# Mutating a minibinder against a bacterial GIY-YIG nuclease family protein

The target was a GIY-YIG nuclease family protein from bacteria.

Target sequence: MNDRKDLIRAYKETVQPAGIYVVRNTAEGKLLLGASRNLPAGLNSQRAQLRFGGHRNHSLQADWNRLGEDAFTIEVYEELKPAAGSREVRQEDLEALLALLVADLRPWDERGYHTPPRPQP

Starting minibinder: SVIEAAEEFLEAAEKLRGPEDAEIFRRRAEKFKGEDFSRYSKSIRNKARSLVPIAGVIINVLLAGDPKLTRKMLKVFIQEMSMFLEEIKAAQ

Predicted starting complex, target first:
């Protein structure tokens, strides 16, 4: 029995990937991006909120209720590794990556559920 | 000047190829962060503030050895920074 091998396996099973997830309305081509320091838990949380009817994005919830769960996918979009010398991904790094992907994908109006950036005086 | 700092930041992003380029890119991001944007609109100040953390994440991803994500992030960053540079030039 290799005890070090068992410890390495147990460590890997407790370390969860961080990154960006996506909820896609595949029927209408709309998306919502979000960040999570625990992607499996984040995906499950999105699914649970939508099934319960309590999702914070009211437009997404309304489309889910109207179209049904089978019209949607909830998946990992991009994993983010911790910075060199760090054990975990920083929340601010996740939010910066999210902001960049939102700028790229422009997921508002017909493309998604995010609020478009607004000019401010 | 704000424009000179923005140009140097964009140039460093365009020249970012590998870990050996990360320190130059980091220094340009810090110079840009230190500029005085108070004469510009709130929209421009907010955009400037949002660009700096993204450079930090690009450097982290690069040093973690993910060149595919690095290139993807750099492409978007260069687009956003180019648009920002045009905006601040027009506001002179």
């Amino acid at each position: 029995m290799n005890d070090r091998k068992d410890l390495i396996r147990a460590y890997k099973e407790t370390v969860q990937p961080a990154g960006i997830y996506v909820v896609r309305n595949t029927a209408e081509g709309k998306l919502l991006l979000g960040a999570s320091r625990n992607l499996p838990a984040g995906l499950n949380s999105q699914r649970a909120q939508l099934r319960f009817g309590g999702h914070r994005n009211h437009s997404l919830q309304a489309d889910w209720n109207r179209l049904g769960e089978d019209a949607f996918t909830i998946e990992v979009y991009e994993e983010l590794k911790p910075a060199a010398g760090s054990r975990e991904v920083r929340q601010e790094d996740l939010e910066a990556l999210l902001a960049l992907l939102v700028a790229d994908l422009r997921p508002w109006d017909e493309r998604g559920y995010h609020t478009p950036p607004r000019p401010q005086p | 000047s704000v424009i000179e700092a923005a140009e140097e930041f964009l140039e460093a992003a365009e020249k970012l190829r590998g870990p050996e380029d990360a320190e130059i890119f980091r220094r340009r991001a810090e110079k840009f962060k230190g500029e005085d944007f108070s004469r510009y609109s709130k929209s421009i100040r907010n955009k400037a503030r949002s660009l700096v953390p993204i450079a930090g994440v690009i450097i982290n991803v690069l040093l973690a050895g993910d060149p595919k994500l690095t290139r993807k992030m750099l492409k978007v960053f260069i687009q956003e920074m180019s648009m920002f540079l045009e905006e601040i030039k027009a506001a002179q």

Every structure and every change in binding described here was predicted by computation, and none was checked by experiment.

## L69F and V76P

The first mutant changed two residues in the binder's helix 4: L69, which lay against the target's E78, and V76, which rested on its L100 and D104. Predicted affinity fell sharply, and the starting design remained the parent.

F69 reached further, to the target's L80 and L97, and P76 kept the valine's partners, but the binder's N60 lost its hydrogen bond to target D93. Proline disrupts a helix's backbone hydrogen bonding, making it the likelier culprit, although neither mutation was tried alone.

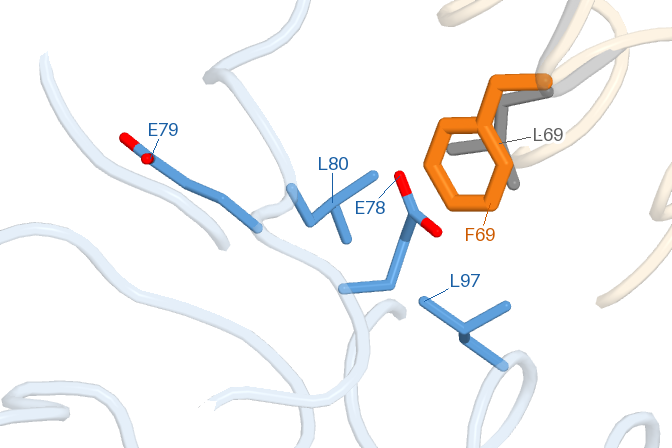
L69F beside target E78, E79, L80 and L97, with the old side chain in gray, the new one in orange and the target's residues in blue. In every panel, a dashed line is a polar contact in that particular model; a bond that most other predictions lack is treated as absent in the text.

## V61I

V61, in the binder's helix 3, only grazed the target's L80. With isoleucine there, the design was much less likely to bind, by the model, and the mutation was dropped.

I61 settled against L80, and the binder's V57 gained contact with target A96. These gains do not explain the result, though the site may have little room for an extra methyl group.

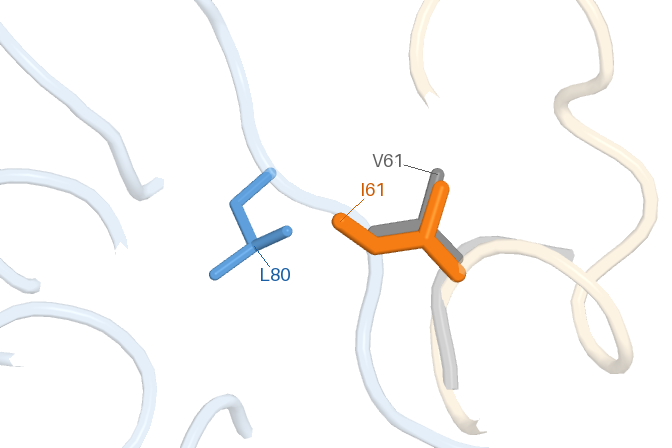
V61I next to the target's L80.

## K42I and I54Y

Both mutations fell in helix 3, where K42 made a backbone-to-backbone hydrogen bond with target P121 and I54 leaned on target L100. The modelled interface improved, and this mutant became the parent.

I42 had no lasting contact with the target. Y54 covered target A99 as well as L100, and the binder's V57 picked up target A96. A broad ring plausibly suits the shallow surface that alanines leave on a helix, but the gain cannot be assigned to either mutation separately.

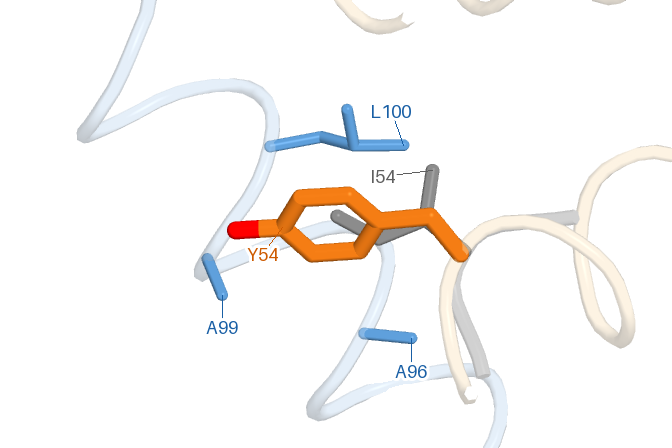
I54Y with the target's A96, A99 and L100.

## A64Q

Glutamine replaced A64, a helix 3 residue that brushed the target's P82 and A84. The result was a steep drop in predicted affinity, so alanine stayed.

Q64 lay against target K81 and hydrogen-bonded to its backbone, and several nonpolar contacts formed elsewhere. However, the binder's K72 lost its salt bridge to target E78, and its S43 came off target Q120. Fitting a longer side chain beside this loop may have shifted the binder at a net cost.

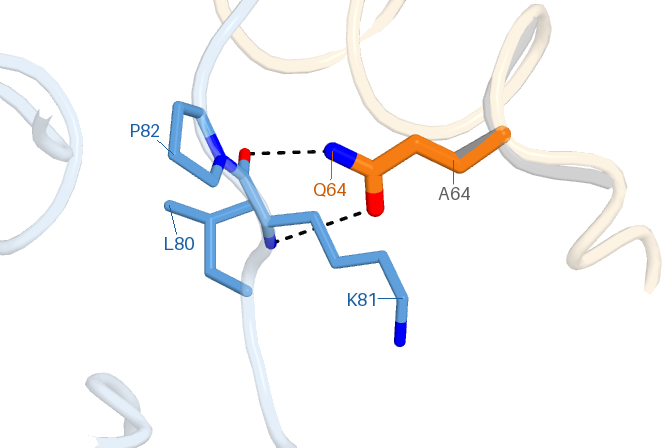
A64Q near target L80, K81 and P82, with the old binder laid onto the new pose.

## Y54D

The binder's Y54, which spanned target A99 and L100, became aspartate. The modelled interface deteriorated badly, and the parent kept its tyrosine.

D54 still reached L100 but no longer A99. A short, charged side chain is costly to pull out of water, and this nonpolar patch on an acidic helix probably offered little in return.

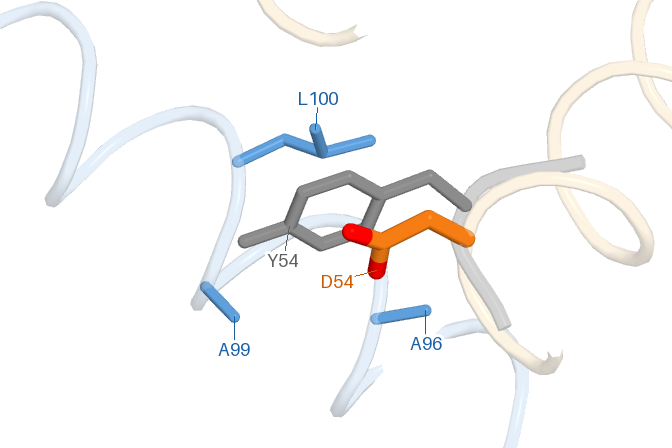
Y54D alongside target A96, A99 and L100.

## N60Q

In helix 3, N60 sat against target A83 and hydrogen-bonded to target D93. Lengthening it to glutamine made binding far less likely, by the model, and the change was discarded.

The mutant could not be placed reliably on the target, so its contacts are unknown. Both residues carry an amide, which suggests that the asparagine's shorter reach mattered here.

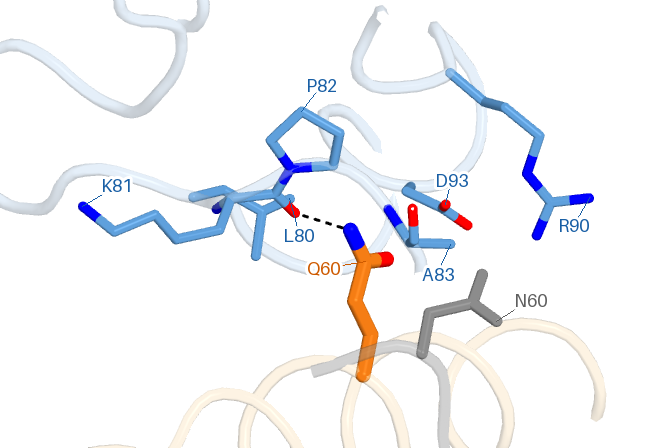
N60Q among target residues including K81, A83 and D93.

## Y54K and V57E

This mutant put two charges into helix 3, replacing Y54, over target A99 and L100, and V57, against target D93 and A96. Predicted affinity plunged, and neither mutation was kept.

No dependable binding arrangement emerged. Glutamate at 57 would face the like charge of D93, while lysine at 54 would bring a charge to a nonpolar patch. Either could have been responsible.

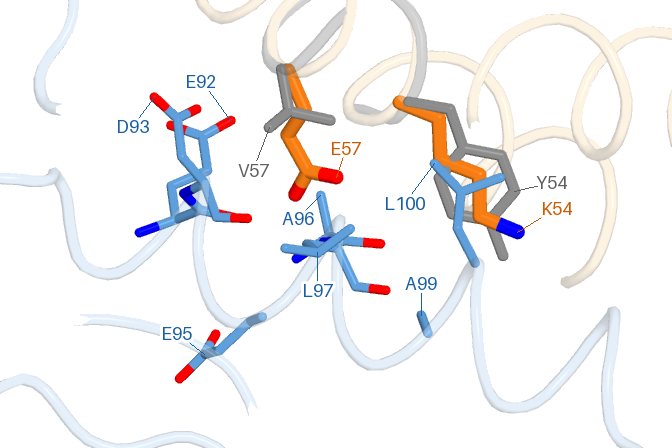
V57E and Y54K laid onto the earlier design's pose, near target D93, A96, A99 and L100.

## E80P

The binder's E80, in helix 4, rested against target A103. Proline in its place left the modelled interface much poorer, and the parent stood.

P80 made no consistent contact with the target. Beyond losing A103, it may have distorted the helix that carries several other interface residues.

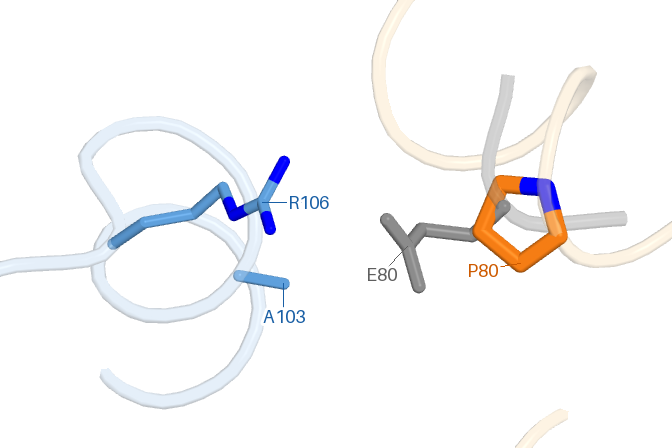
E80P with the target's A103 and R106.

## Q79I

Next door in the binder, Q79 made only glancing contact with target D104. Predicted affinity fell when it became isoleucine, so glutamine was retained.

I79 found no stable partner on the target. The contacts say little about why, but a polar residue may suit this edge of the interface better than a greasy one with nothing to cover.

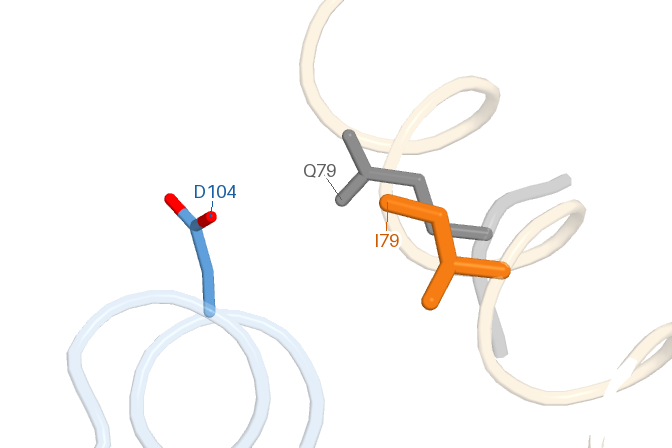
Q79I near the target's D104.

## M73L

M73 projected from the binder's helix 4 onto target L97 and L100. The leucine mutant was more likely to bind, by the model, and took over as parent.

L73 touched the same leucines, and the visible differences lay around it. The binder's Y54, V57 and I58 gained contact with target A96, L80 and L100, respectively, while its K72 lost the salt bridge to target E78. Leucine is shorter and less flexible than methionine, and may have let helix 3 sit closer to the target.

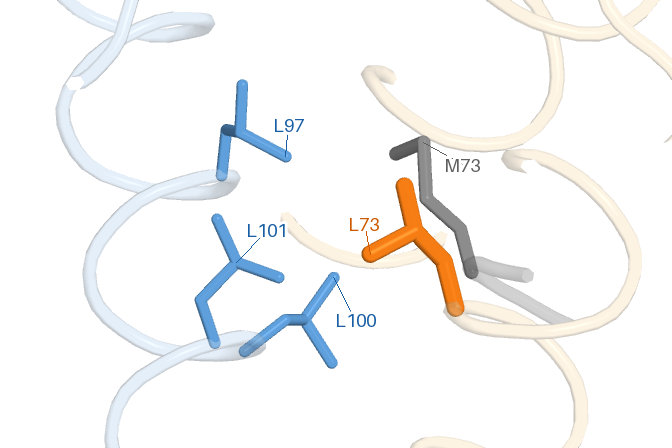
M73L facing target L97, L100 and L101.

## Y54Q

The binder's Y54 now lay across target A96, A99 and L100. Exchanging it for glutamine left predicted affinity about the same, and tyrosine stayed in the parent.

Q54 held on to A96 and L100 but not A99. An aromatic ring therefore seems dispensable here. Unlike the aspartate tried earlier, glutamine is neutral and perhaps long enough to cover much of the patch.

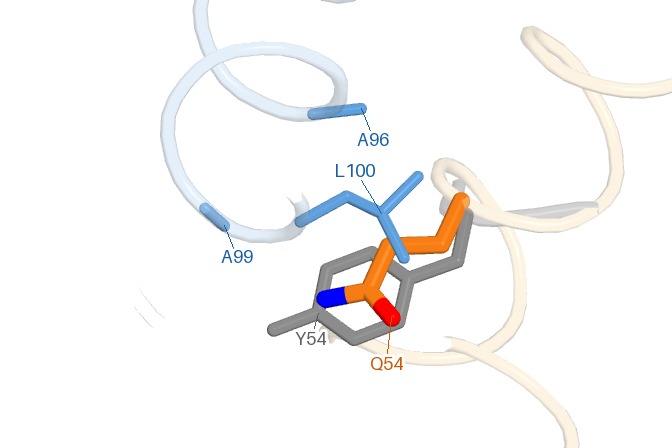
Y54Q beside target A96, A99 and L100.

## K72R

In this parent, K72 of helix 4 only skimmed the target's Y77, E78, L101 and D104. Predicted affinity rose with arginine, and the mutation was carried forward.

R72 hydrogen-bonded to Y77, lay against Y77 and L101, and formed a salt bridge with D104. The binder's L73 also reached L101, and its N60 traded the hydrogen bond to target D93 for one to the backbone of target K81. Arginine's flat, charged tip can pack and donate hydrogen bonds at once, which probably suits this mix of aromatic, nonpolar and acidic neighbours.

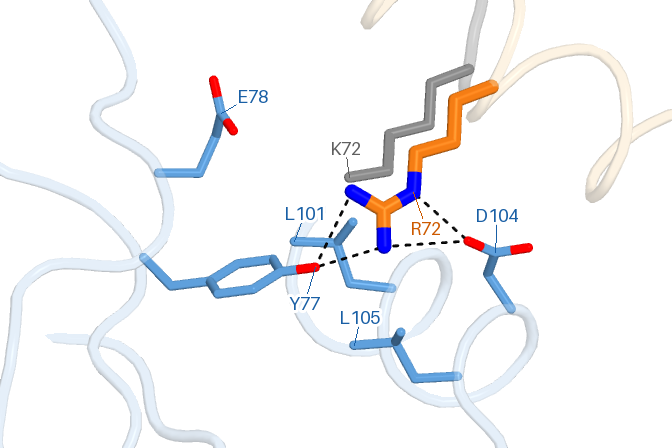
K72R among target Y77, E78, L101, D104 and L105.

## I58E

Glutamate was substituted for I58, a helix 3 residue in contact with target L100. By the model, the chance of binding dropped steeply, and the parent was unchanged.

The prediction gave no trustworthy placement of the binder. The likely difficulty was burying a negative charge against leucine in the hydrophobic middle of the interface.

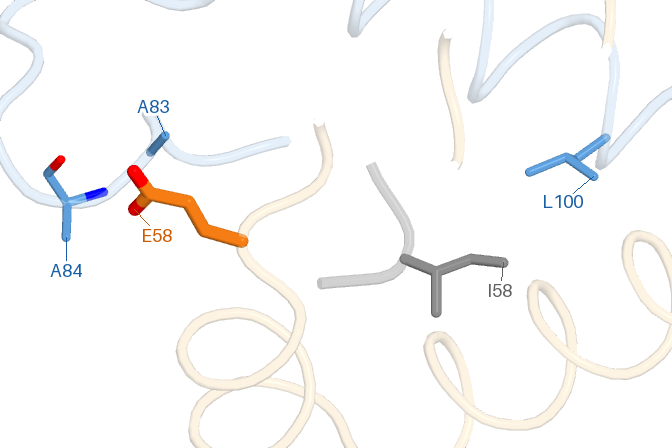
I58E laid onto the earlier design's pose, with target A83, A84 and L100.

## L73M and E80K

Here the binder's L73, nestled against target L97, L100 and L101, went back to methionine, while its E80, by now only just reaching target A103, became lysine. The modelled interface deteriorated severely, and both mutations were set aside.

M73 lost L101, and K80 stayed marginal. The binder's I58 also left target L100, and its R72 no longer lay against target Y77 and L101. This fits the earlier preference for leucine at 73, although the charge reversal at 80 may have contributed.

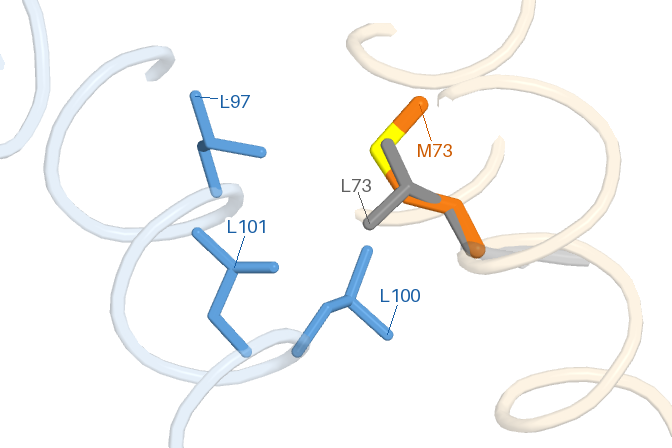
L73M against target L97, L100 and L101.

## I58V

Trimming the binder's I58 to valine removed a methyl group from a residue that met target L100. The mutant was about as likely to bind as the parent, by the model, and isoleucine was kept.

V58 only brushed L100, and the binder's V57 lost contact with target D93. Position 58 appears to tolerate a slightly smaller nonpolar residue much better than a charge.

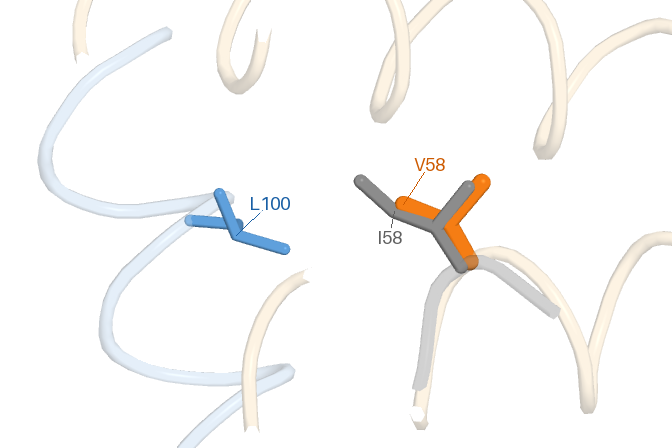
I58V next to the target's L100.

## P53R and L69K

Two binder residues facing glutamates became basic: P53 in helix 3, against target E92, and L69 in helix 4, against target E78. Predicted affinity fell a long way, and neither change was adopted.

K69 made a salt bridge with E78 and a hydrogen bond to the backbone of target E79, whereas R53 hardly reached target E92 and A96. The binder's D66 no longer sat close to the like-charged E78. Its R72 gained a salt bridge to E78 but lost its close fit against target Y77 and L101. Exposed charge pairs may have been poor compensation for that packing, though the two mutations' effects cannot be separated.

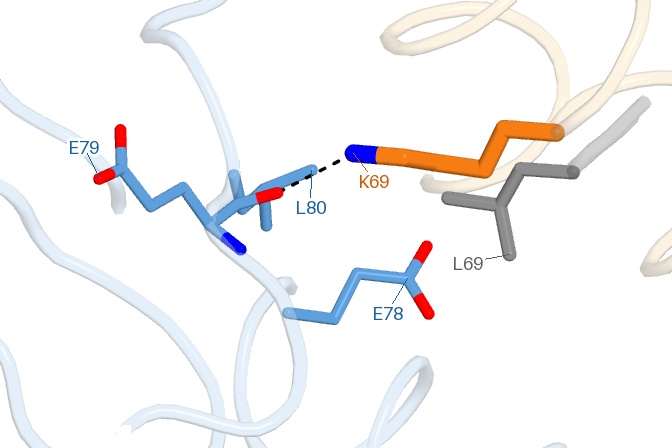
L69K with target E78, E79 and L80.

## Y54F and R72N

This mutant removed the hydroxyl from the binder's Y54, over target A96, A99 and L100, and shortened its R72, which engaged target Y77, L101 and D104. Binding became far less likely, by the model, so the parent was retained.

The complex was too uncertain for contacts to be read. Asparagine lacks arginine's reach and charge, making R72N a natural suspect, but Y54F was never tested alone.

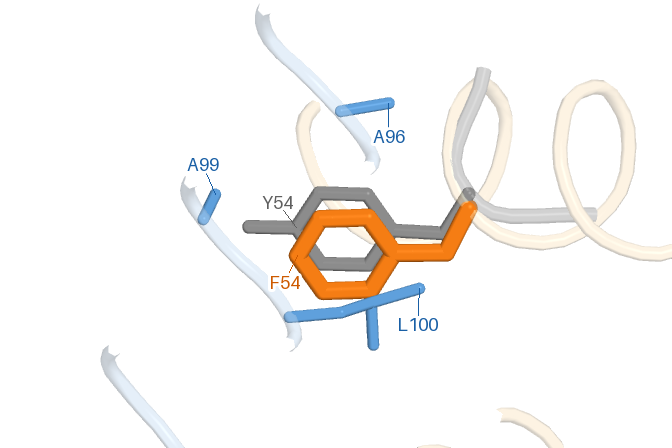
Y54F near target A96, A99 and L100.

## Y54F and I58F

Phenylalanine went in at both the binder's Y54, on target A96, A99 and L100, and its I58, also on L100. A large fall in predicted affinity followed, and the pair was dropped.

Both rings kept their predecessors' partners. However, the binder's V57 lost target L80 and L97, and its N60 lost the hydrogen bond to target K81. Extra bulk at 58 may have wedged helix 3 away, although a role for the missing hydroxyl cannot be excluded.

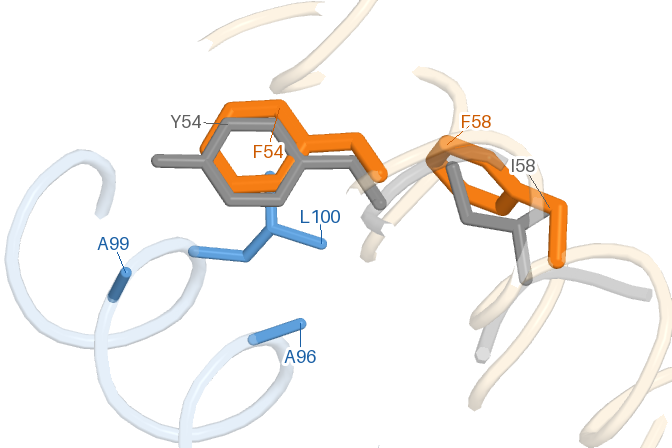
Y54F and I58F with target A96, A99 and L100.

## L73V

Valine replaced the binder's L73, which contacted target L97, L100 and L101. The modelled interface deteriorated, and leucine stayed.

V73 reached only L100. The binder's I58 lost that same residue, though its A64 gained contact with target K81. Valine was probably too short to fill the space, and it is also less at home in a helix than leucine.

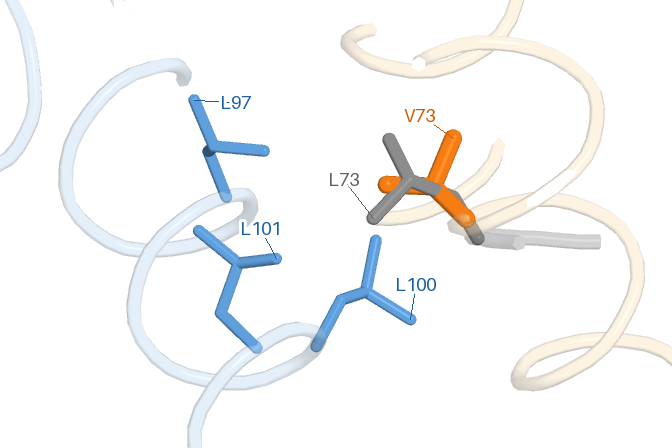
L73V facing target L97, L100 and L101.

## K42I, I54Y, K72R and M73L together

The best design overall carried these four mutations and was far more likely to bind than the starting design, by the model. Its interface was predicted with confidence.

Final sequence: SVIEAAEEFLEAAEKLRGPEDAEIFRRRAEKFKGEDFSRYSISIRNKARSLVPYAGVIINVLLAGDPKLTRRLLKVFIQEMSMFLEEIKAAQ

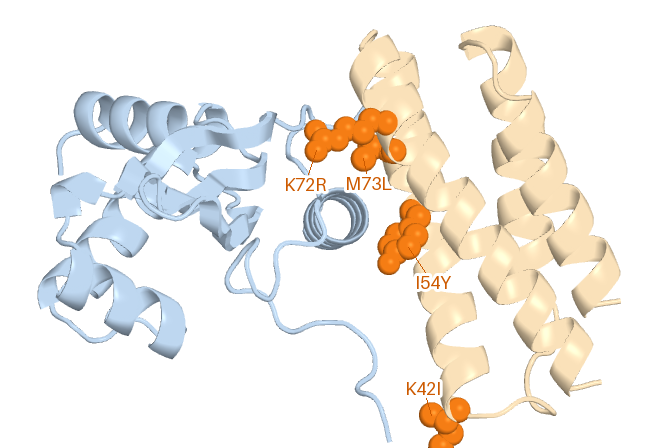
The whole final complex, with the target in pale blue, the binder in pale orange and the side chains that differ from the start as orange spheres.

## What this target wants from a binder

The predictions favor a binder whose helices 3 and 4 cover the target's nonpolar patch of A96, L97, A99, L100 and L101, together with nearby L80. The binder's V57, I58, L73 and V76 form the core, which suits medium-sized aliphatic side chains. Leucine did better than methionine or valine at 73, while isoleucine and valine both served at 58. Position 54 seems to want a sizeable neutral residue, such as tyrosine or glutamine.

Around that core, the predictions favor polar residues of the appropriate reach: arginine at binder position 72 to engage target Y77, L101 and D104, and asparagine at 60 beside the target's loop from K81 to A83. The binder's P53 and L69 rest against target E92 and E78, and making both basic was strongly disfavored.

By the model, the things to avoid are charges on the nonpolar patch, prolines within helix 4, and extra bulk at binder positions 60, 61 and 64. Several mutants gained a hydrogen bond or salt bridge and still lost predicted affinity, so a new contact is best judged by what happens to the packing around it.